Target, the ribonuclease VapC from Deinococcus: MIRLLLDTDTISLAVRGEGAVRRHLAATPLTELAVSSVTLMELEFGLSLKPARRAAVEAALSLWLPQVTVLDYGPQDALITAHIRVALRQQGQPTQPYDLLNAGMALARGLMLVTHNTREYERVDGLRLADWMGDTI

Starting nanobody (both chains are numbered sequentially as shown): QVQLVESGGGLVQAGGSLRLSCAASGSISGFSFAGWYRQAPGKQRELVAAIYRDGSLIYADSVKGRFTLSRDNAKNTVYLQMNSLKPEDTAVYYCNVNNRDSYWGQGTQVTVSS

In silico complex, binder last:
Amino acid sequence: MIRLLLDTDTISLAVRGEGAVRRHLAATPLTELAVSSVTLMELEFGLSLKPARRAAVEAALSLWLPQVTVLDYGPQDALITAHIRVALRQQGQPTQPYDLLNAGMALARGLMLVTHNTREYERVDGLRLADWMGDTI
Amino acid sequence: QVQLVESGGGLVQAGGSLRLSCAASGSISGFSFAGWYRQAPGKQRELVAAIYRDGSLIYADSVKGRFTLSRDNAKNTVYLQMNSLKPEDTAVYYCNVNNRDSYWGQGTQVTVSS
């Protein structure tokens, strides 16, 4: 059963081998991991901006990412994302819209969002967060 | 430390009703998010309904107009009234309550027979 949704920053940290991220990845069954189609868009965007890095990044990702489930961003994810966006705006704390797409998916599906950017997401009520840069599993 | 106790699940005929309850134990004095998820066999868990601290409500499209979420803050209890039940509502229903930490119940089975 899928349990964890990885964001783009976590994937980038895994490629660079930073912090405890590689240890968490090795300790977690790949069948429990997902990435969203939004995260795939962000990865492709980043590689297209810096094409000299593509071969190295794709080689590092080929070790594990093809075994990770890709979740399509769908209508229920969008409904919940819209609700989160309204709630944050009413609190006077608007957030970048792309960041909220993964938050909405994680909330709609009861997944834990794995991110190093926990300050962005801690304001989203109901969202479970993990930060793989630390050793807490 | 907070434990959640779900109750009210069971077997019901299509078109029938059930009321799920989720009572919090321990020291939780309020919550920022409370709601229900469900998981049918072979499917991923999905949000059914939730209520935020400010009282705003979300419902999955598949249950709008049929399910009603409510809370009783004095009893630290969240209720899900499920009307016009359909076989596709058959699942294990999990209560989720968040304050600073996230708490989950063990789940209660709802089975809707045709």
């Amino acid at each position: 059963m899928i349990r964890l949704l990885l964001d783009t920053d976590t994937i980038s940290l895994a490629v660079r081998g930073e912090g405890a991220v590689r240890r968490h990845l090795a300790a977690t069954p790949l069948t429990e991991l997902a990435v969203s189609s939004v995260t795939l868009m962000e990865l492709e965007f980043g590689l297209s901006l810096k094409p000299a890095r593509r071969a190295a990044v794709e080689a590092a990702l080929s070790l594990w990412l093809p075994q990770v489930t890709v979740l399509d961003y769908g209508p229920q994810d969008a409904l919940i994302t819209a609700h989160i966006r309204v709630a944050l705006r009413q609190q006077g704390q608007p957030t970048q819209p792309y960041d909220l797409l993964n938050a909405g998916m994680a909330l709609a599906r009861g997944l834990m969002l794995v991110t190093h950017n926990t300050r962005e997401y801690e304001r989203v009520d109901g969202l479970r967060l993990a930060d793989w840069m630390g050793d807490t599993i | 430390q907070v434990q959640l106790v779900e109750s009210g699940g069971g077997l019901v005929q299509a078109g029938g009703s059930l009321r799920l309850s989720c009572a919090a134990s321990g020291s939780i004095s309020g919550f920022s998010f409370a709601g229900w998820y469900r998981q049918a066999p072979g499917k991923q868990r999905e949000l059914v309904a939730a209520i935020y601290r400010d009282g705003s409500l979300i419902y999955a499209d598949s249950v709008k107009g049929r399910f009603t979420l409510s809370r009783d803050n004095a009893k630290n209890t969240v209720y899900l009234q499920m009307n016009s039940l359909k076989p596709e509502d058959t699942a294990v229903y999990y209560c989720n309550v968040n304050n600073r930490d996230s708490y989950w119940g063990q789940g209660t089975q709802v089975t809707v027979s045709s």

The structures were modeled rather than measured, so every effect on binding is a prediction too.

## Step 1: positions 33 and 98

p.Phe33Tyr + p.Asn98Gln gave a large predicted loss against the starting design, the initial baseline. The binder's Phe33 (CDR1) had rested against target Leu107, Asp125 and Gly126, while its Asn98 (CDR3) hydrogen-bonded to the Gly126 backbone. The variant could not be placed reliably on the target. An added hydroxyl or a longer amide might have disturbed this shared patch, but the pair could not show which.

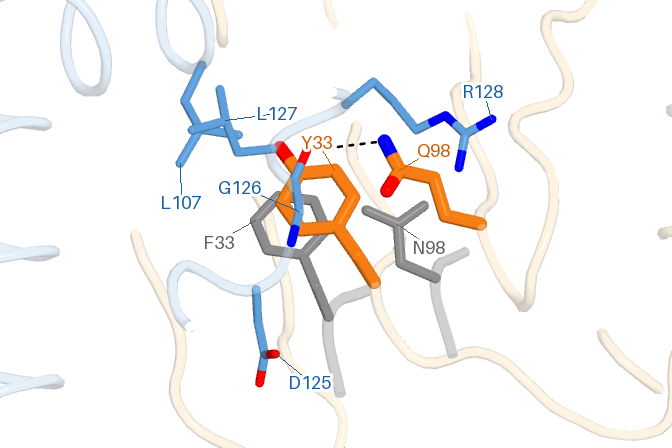
p.Phe33Tyr + p.Asn98Gln beside target Leu107 and Asp125 to Arg128, with old side chains gray, new ones orange and target residues blue. Throughout, dashed lines are the polar contacts of just the one model drawn; only those that persist from model to model count as bonds in the text.

## Step 2: positions 33 and 58

With p.Phe33Trp + p.Ile58Phe, predicted binding was reduced. The binder's Ile58 (CDR2) had lain against Ile80 and His83 on a target helix, so both substitutions enlarged side chains already in contact. Crowding was a plausible cause, although the model gave no dependable arrangement to confirm it. Neither was kept.

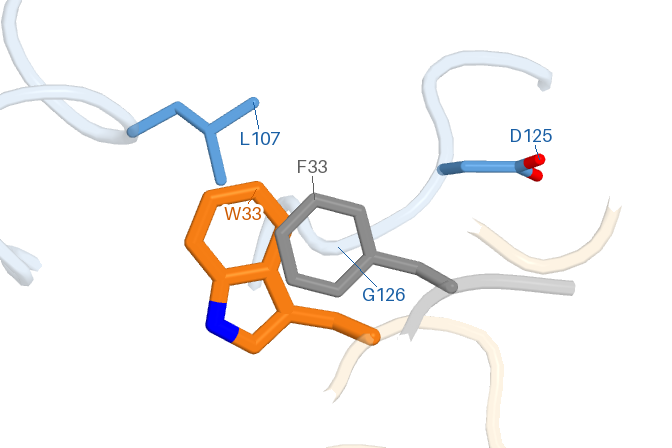
p.Phe33Trp with target Leu107, Asp125 and Gly126.

## Step 3: position 33

p.Phe33Leu on its own lowered predicted affinity, and the binding geometry became uncertain. Leucine kept the position hydrophobic but gave up the broad, flat ring. This suggested that covering target Leu107, Asp125 and Gly126 depended on shape as well as nonpolar character.

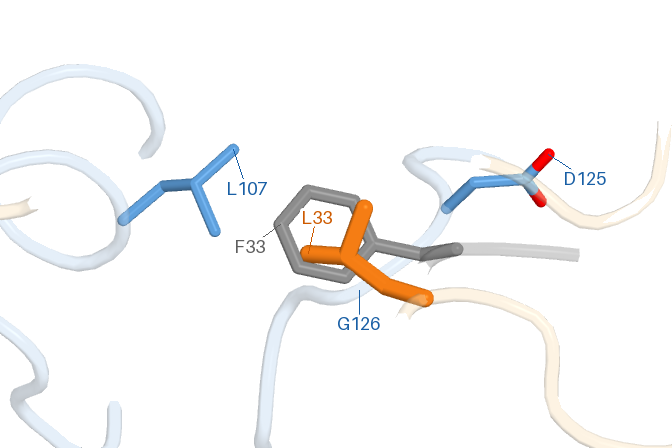
p.Phe33Leu with target Leu107, Asp125 and Gly126.

## Step 4: positions 56 and 57

Computed binding went down with p.Ser56Asp + p.Leu57Val. Neither CDR2 residue had touched the target consistently, and the variant had no trustworthy docked position, so contacts did not explain the loss. The new charge or a change in the loop's preferred shape might have contributed.

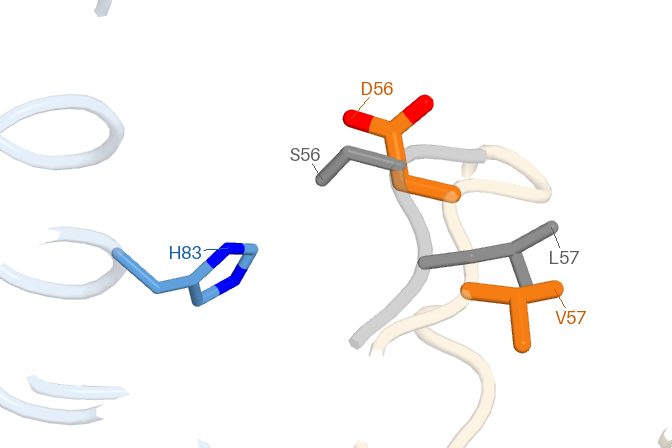
p.Ser56Asp + p.Leu57Val with target His83.

## Step 5: positions 33 and 59

p.Phe33Leu + p.Tyr59Ile made predicted binding weaker, again without a reliable model of the complex. The binder's Tyr59 (CDR2) had only grazed target Leu79. Since leucine at 33 had already been unfavorable alone, the result said little about isoleucine at 59, except that it provided no rescue.

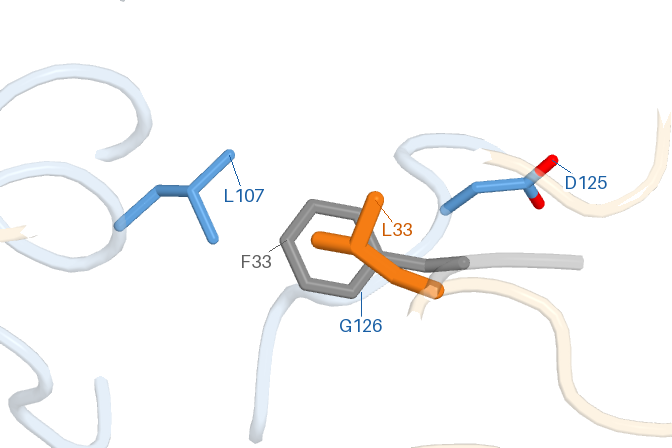
p.Phe33Leu with target Leu107, Asp125 and Gly126.

## Step 6: position 32

p.Ser32Asn left predicted binding essentially unchanged. In CDR1, asparagine preserved the serine's contact with target Asp125 and added a hydrogen bond to the Gly126 backbone. A polar group gives up bonds to water when it pairs with a protein, which may be why the new bond brought no clear benefit. The baseline kept Ser32.

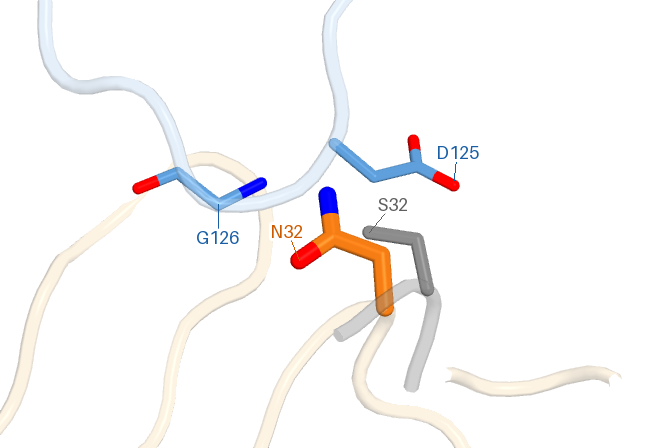
p.Ser32Asn with target Asp125 and Gly126.

## Step 7: position 58

The predicted loss from p.Ile58Arg was large. A compact, branched hydrocarbon that had sat against target Ile80 and His83 became a long, charged side chain, and the model no longer settled on a convincing complex. The likely reading was that this part of the helix preferred a nonpolar partner.

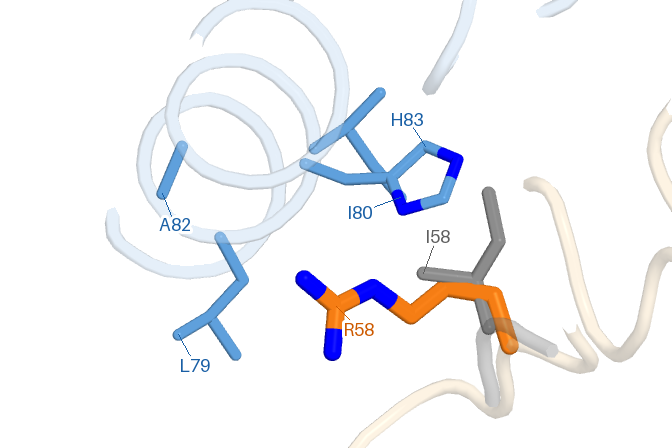
p.Ile58Arg with target Leu79, Ile80, Ala82 and His83.

## Step 8: position 52

p.Tyr52Phe improved predicted binding. In CDR2, the tyrosine had leaned on target Asp125, whereas phenylalanine also reached His83 and Leu107. The binder's Ile58 gained contact with target Leu79 as well. Removing the hydroxyl probably let the ring settle into a less polar spot, against the same leucine that the binder's Phe33 touched. This variant became the baseline.

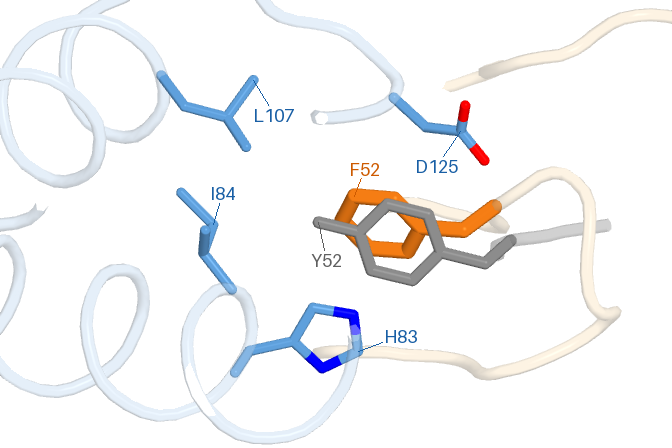
p.Tyr52Phe with target His83, Ile84, Leu107 and Asp125.

## Step 9: positions 34 and 98

p.Ala34Met + p.Asn98Ser produced a predicted gain. Binder position 34 (CDR1) had no persistent target contact before or after, and Ser98 merely brushed target Gly126, without the asparagine's hydrogen bond to its backbone. The contacts therefore did not account for the gain. Methionine might have supported the loop from within, or serine might have eased the fit, but neither was tested alone. Both joined Phe52 in the baseline.

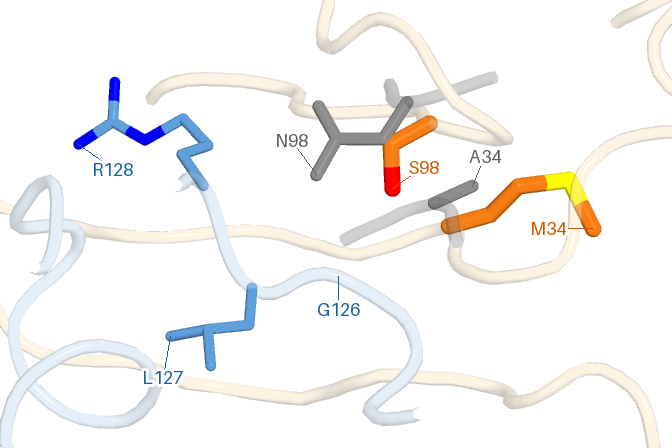
p.Ala34Met + p.Asn98Ser with target Gly126, Leu127 and Arg128.

## Step 10: positions 33 and 52

With p.Phe33Gln + p.Phe52Leu, computed binding went down sharply, and no credible binding mode emerged. The pair removed both rings that had met target Leu107 and Asp125, leaving a polar amide and a smaller aliphatic group. Loss of that aromatic surface was a likely cause, though the share of each substitution was unknown.

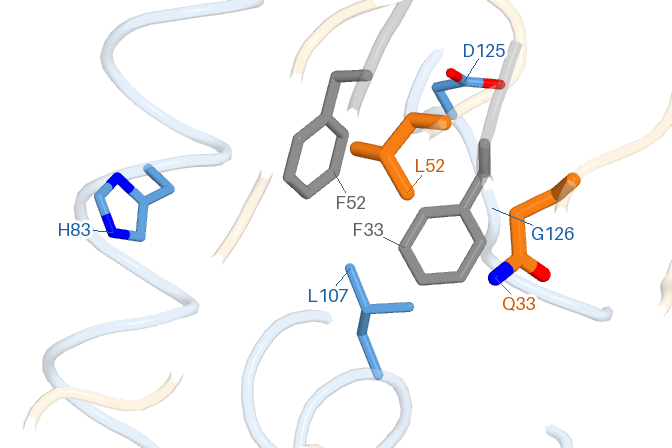
p.Phe33Gln + p.Phe52Leu with target His83, Leu107, Asp125 and Gly126.

## Step 11: positions 52 and 59

Predicted affinity was much lower for p.Phe52His + p.Tyr59Lys. The binder's His52 stayed against target Asp125 and hydrogen-bonded to it, but no longer reached His83 or Leu107. Lys59 lost the tyrosine's faint touch on target Leu79, and the binder's Ile58 came away from target Ile80. The new hydrogen bond apparently could not repay the lost packing, though either substitution could have been responsible.

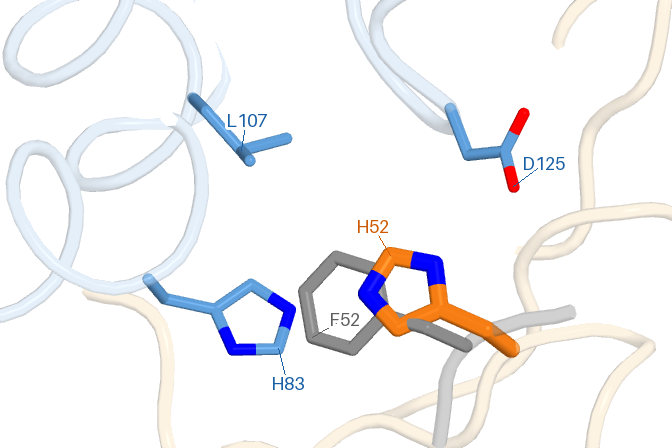
p.Phe52His with target His83, Leu107 and Asp125.

## Step 12: positions 58 and 59

p.Ile58Val + p.Tyr59Trp reduced predicted binding. Valine, one carbon smaller than isoleucine, held on to target Ile80 and His83 but fell short of Leu79. Despite its size, the binder's Trp59 found no lasting contact. Together they left Leu79 less well covered, which may have caused the loss.

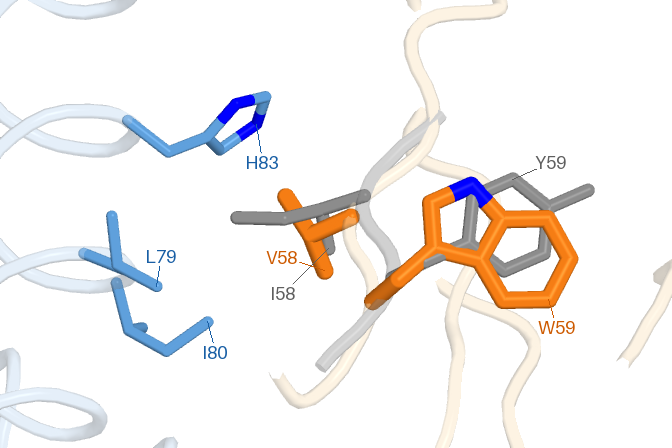
p.Ile58Val + p.Tyr59Trp with target Leu79, Ile80 and His83.

## Step 13: position 33

p.Phe33Tyr, this time alone and on the updated baseline, gave weaker predicted binding. Tyrosine touched target Leu107, Asp125 and Gly126 just as phenylalanine had, so the contacts offered no explanation. The hydroxyl may have been slightly too bulky, or costly to remove from water. As at binder position 52, the unsubstituted ring fared better.

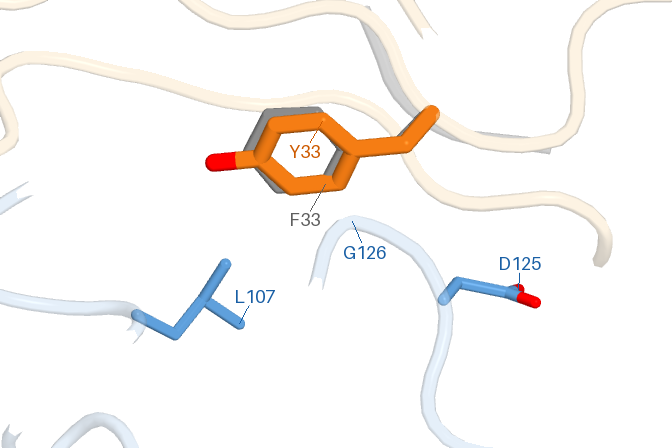
p.Phe33Tyr with target Leu107, Asp125 and Gly126.

## Step 14: position 33

p.Phe33Ser caused a large predicted loss. Serine lost target Leu107 and Asp125 and only skimmed Gly126. The binder's neighboring Ser32 picked up a hydrogen bond to the Gly126 backbone, but that did not compensate. Because this substitution came alone, it was the clearest evidence that the ring's packing supported the interface.

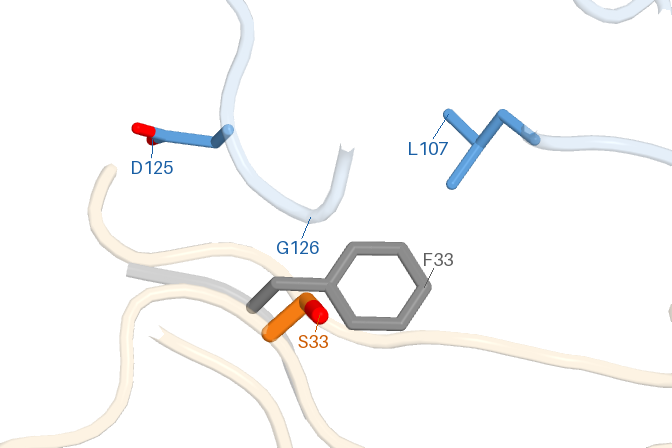
p.Phe33Ser with target Leu107, Asp125 and Gly126.

## Step 15: positions 53 and 58

Computed binding fell steeply with p.Arg53Thr + p.Ile58Thr. In CDR2, Arg53 had made only glancing contact with target Asp125, whereas Thr53 hydrogen-bonded to it through both backbone and side chain. The binder's framework residues Tyr37 and Asn96 also gained hydrogen bonds to target Arg128.

However, Thr58 lost target Leu79 and scarcely met Ile80 and His83, while the binder's Trp104 left target Gly110. Nonpolar packing seemed to matter more than the added polar bonds, although removing a positive charge near Asp125 could also have hurt.

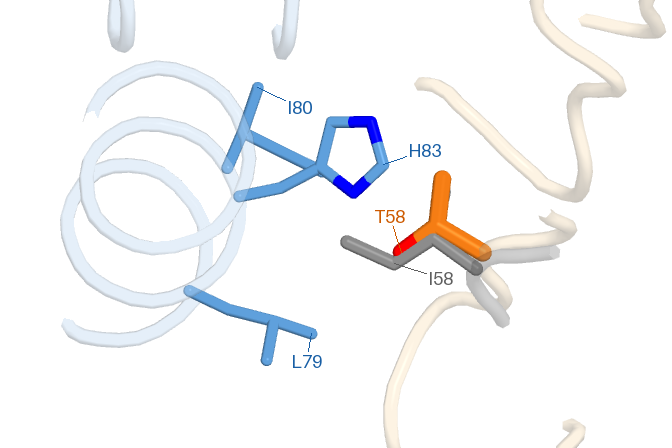
p.Ile58Thr with target Leu79, Ile80 and His83.

## Step 16: positions 32 and 33

For p.Ser32Tyr + p.Phe33Gln, predicted binding was far weaker, and the nanobody's placement was unresolved. A bulky ring replaced the small serine beside target Asp125, while a flexible amide replaced the ring against target Leu107. Losing Phe33 was a plausible cause given the earlier steps, but tyrosine at 32 was never assessed separately.

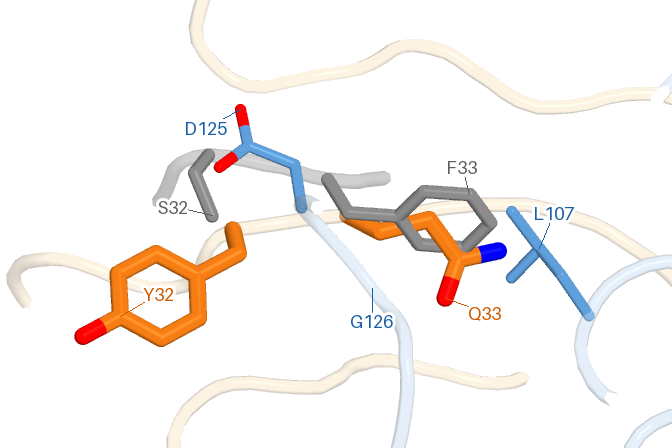
p.Ser32Tyr + p.Phe33Gln with target Leu107, Asp125 and Gly126.

## The final design and the target's preferences

The best design was the baseline from step 9, carrying p.Ala34Met + p.Tyr52Phe + p.Asn98Ser: QVQLVESGGGLVQAGGSLRLSCAASGSISGFSFMGWYRQAPGKQRELVAAIFRDGSLIYADSVKGRFTLSRDNAKNTVYLQMNSLKPEDTAVYYCNVSNRDSYWGQGTQVTVSS

Its predicted binding was much stronger than that of the start, with moderate confidence in the modeled interface.

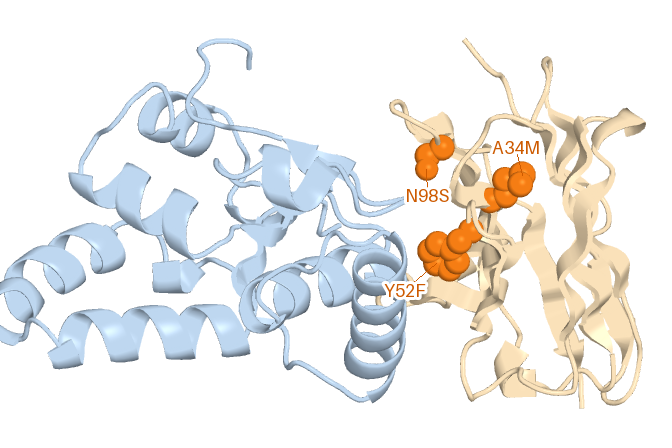
The whole final complex, with the target pale blue, the binder pale orange and side chains that differ from the start as orange spheres.

The predictions favored phenylalanine at binder positions 33 and 52, with both rings against target Leu107 and Asp125. At 58 they favored isoleucine, spanning target Leu79, Ile80 and His83. Met34 and Ser98 were supported only as a pair, and position 32 accepted serine or asparagine. In the final model, the binder's Ser56 also hydrogen-bonded to target His83.

The framework supplied much of the remaining interface, although these residues were never varied. The binder's Tyr37 hydrogen-bonded to the backbone of target Leu107 and lay against Arg109 and Gly110. Its Leu47 met target Ile80 and Ala108 and used its backbone to bond with Gln76 and Ala108. Binder Trp104 touched target Gly110 and Arg128, with CDR3's Ser102 also against Arg128. The binder's Arg45 sat near that same arginine, a possible repulsion that went untested.

Overall, the predictions favored closely fitted nonpolar side chains at 33, 52 and 58. They argued against replacing Phe33, adding polarity at 52, or putting charge at 58, and variants with a smaller or bulkier residue at 58 also fared worse, though always alongside another substitution. Above all, they disfavored giving up this packing in exchange for extra hydrogen bonds.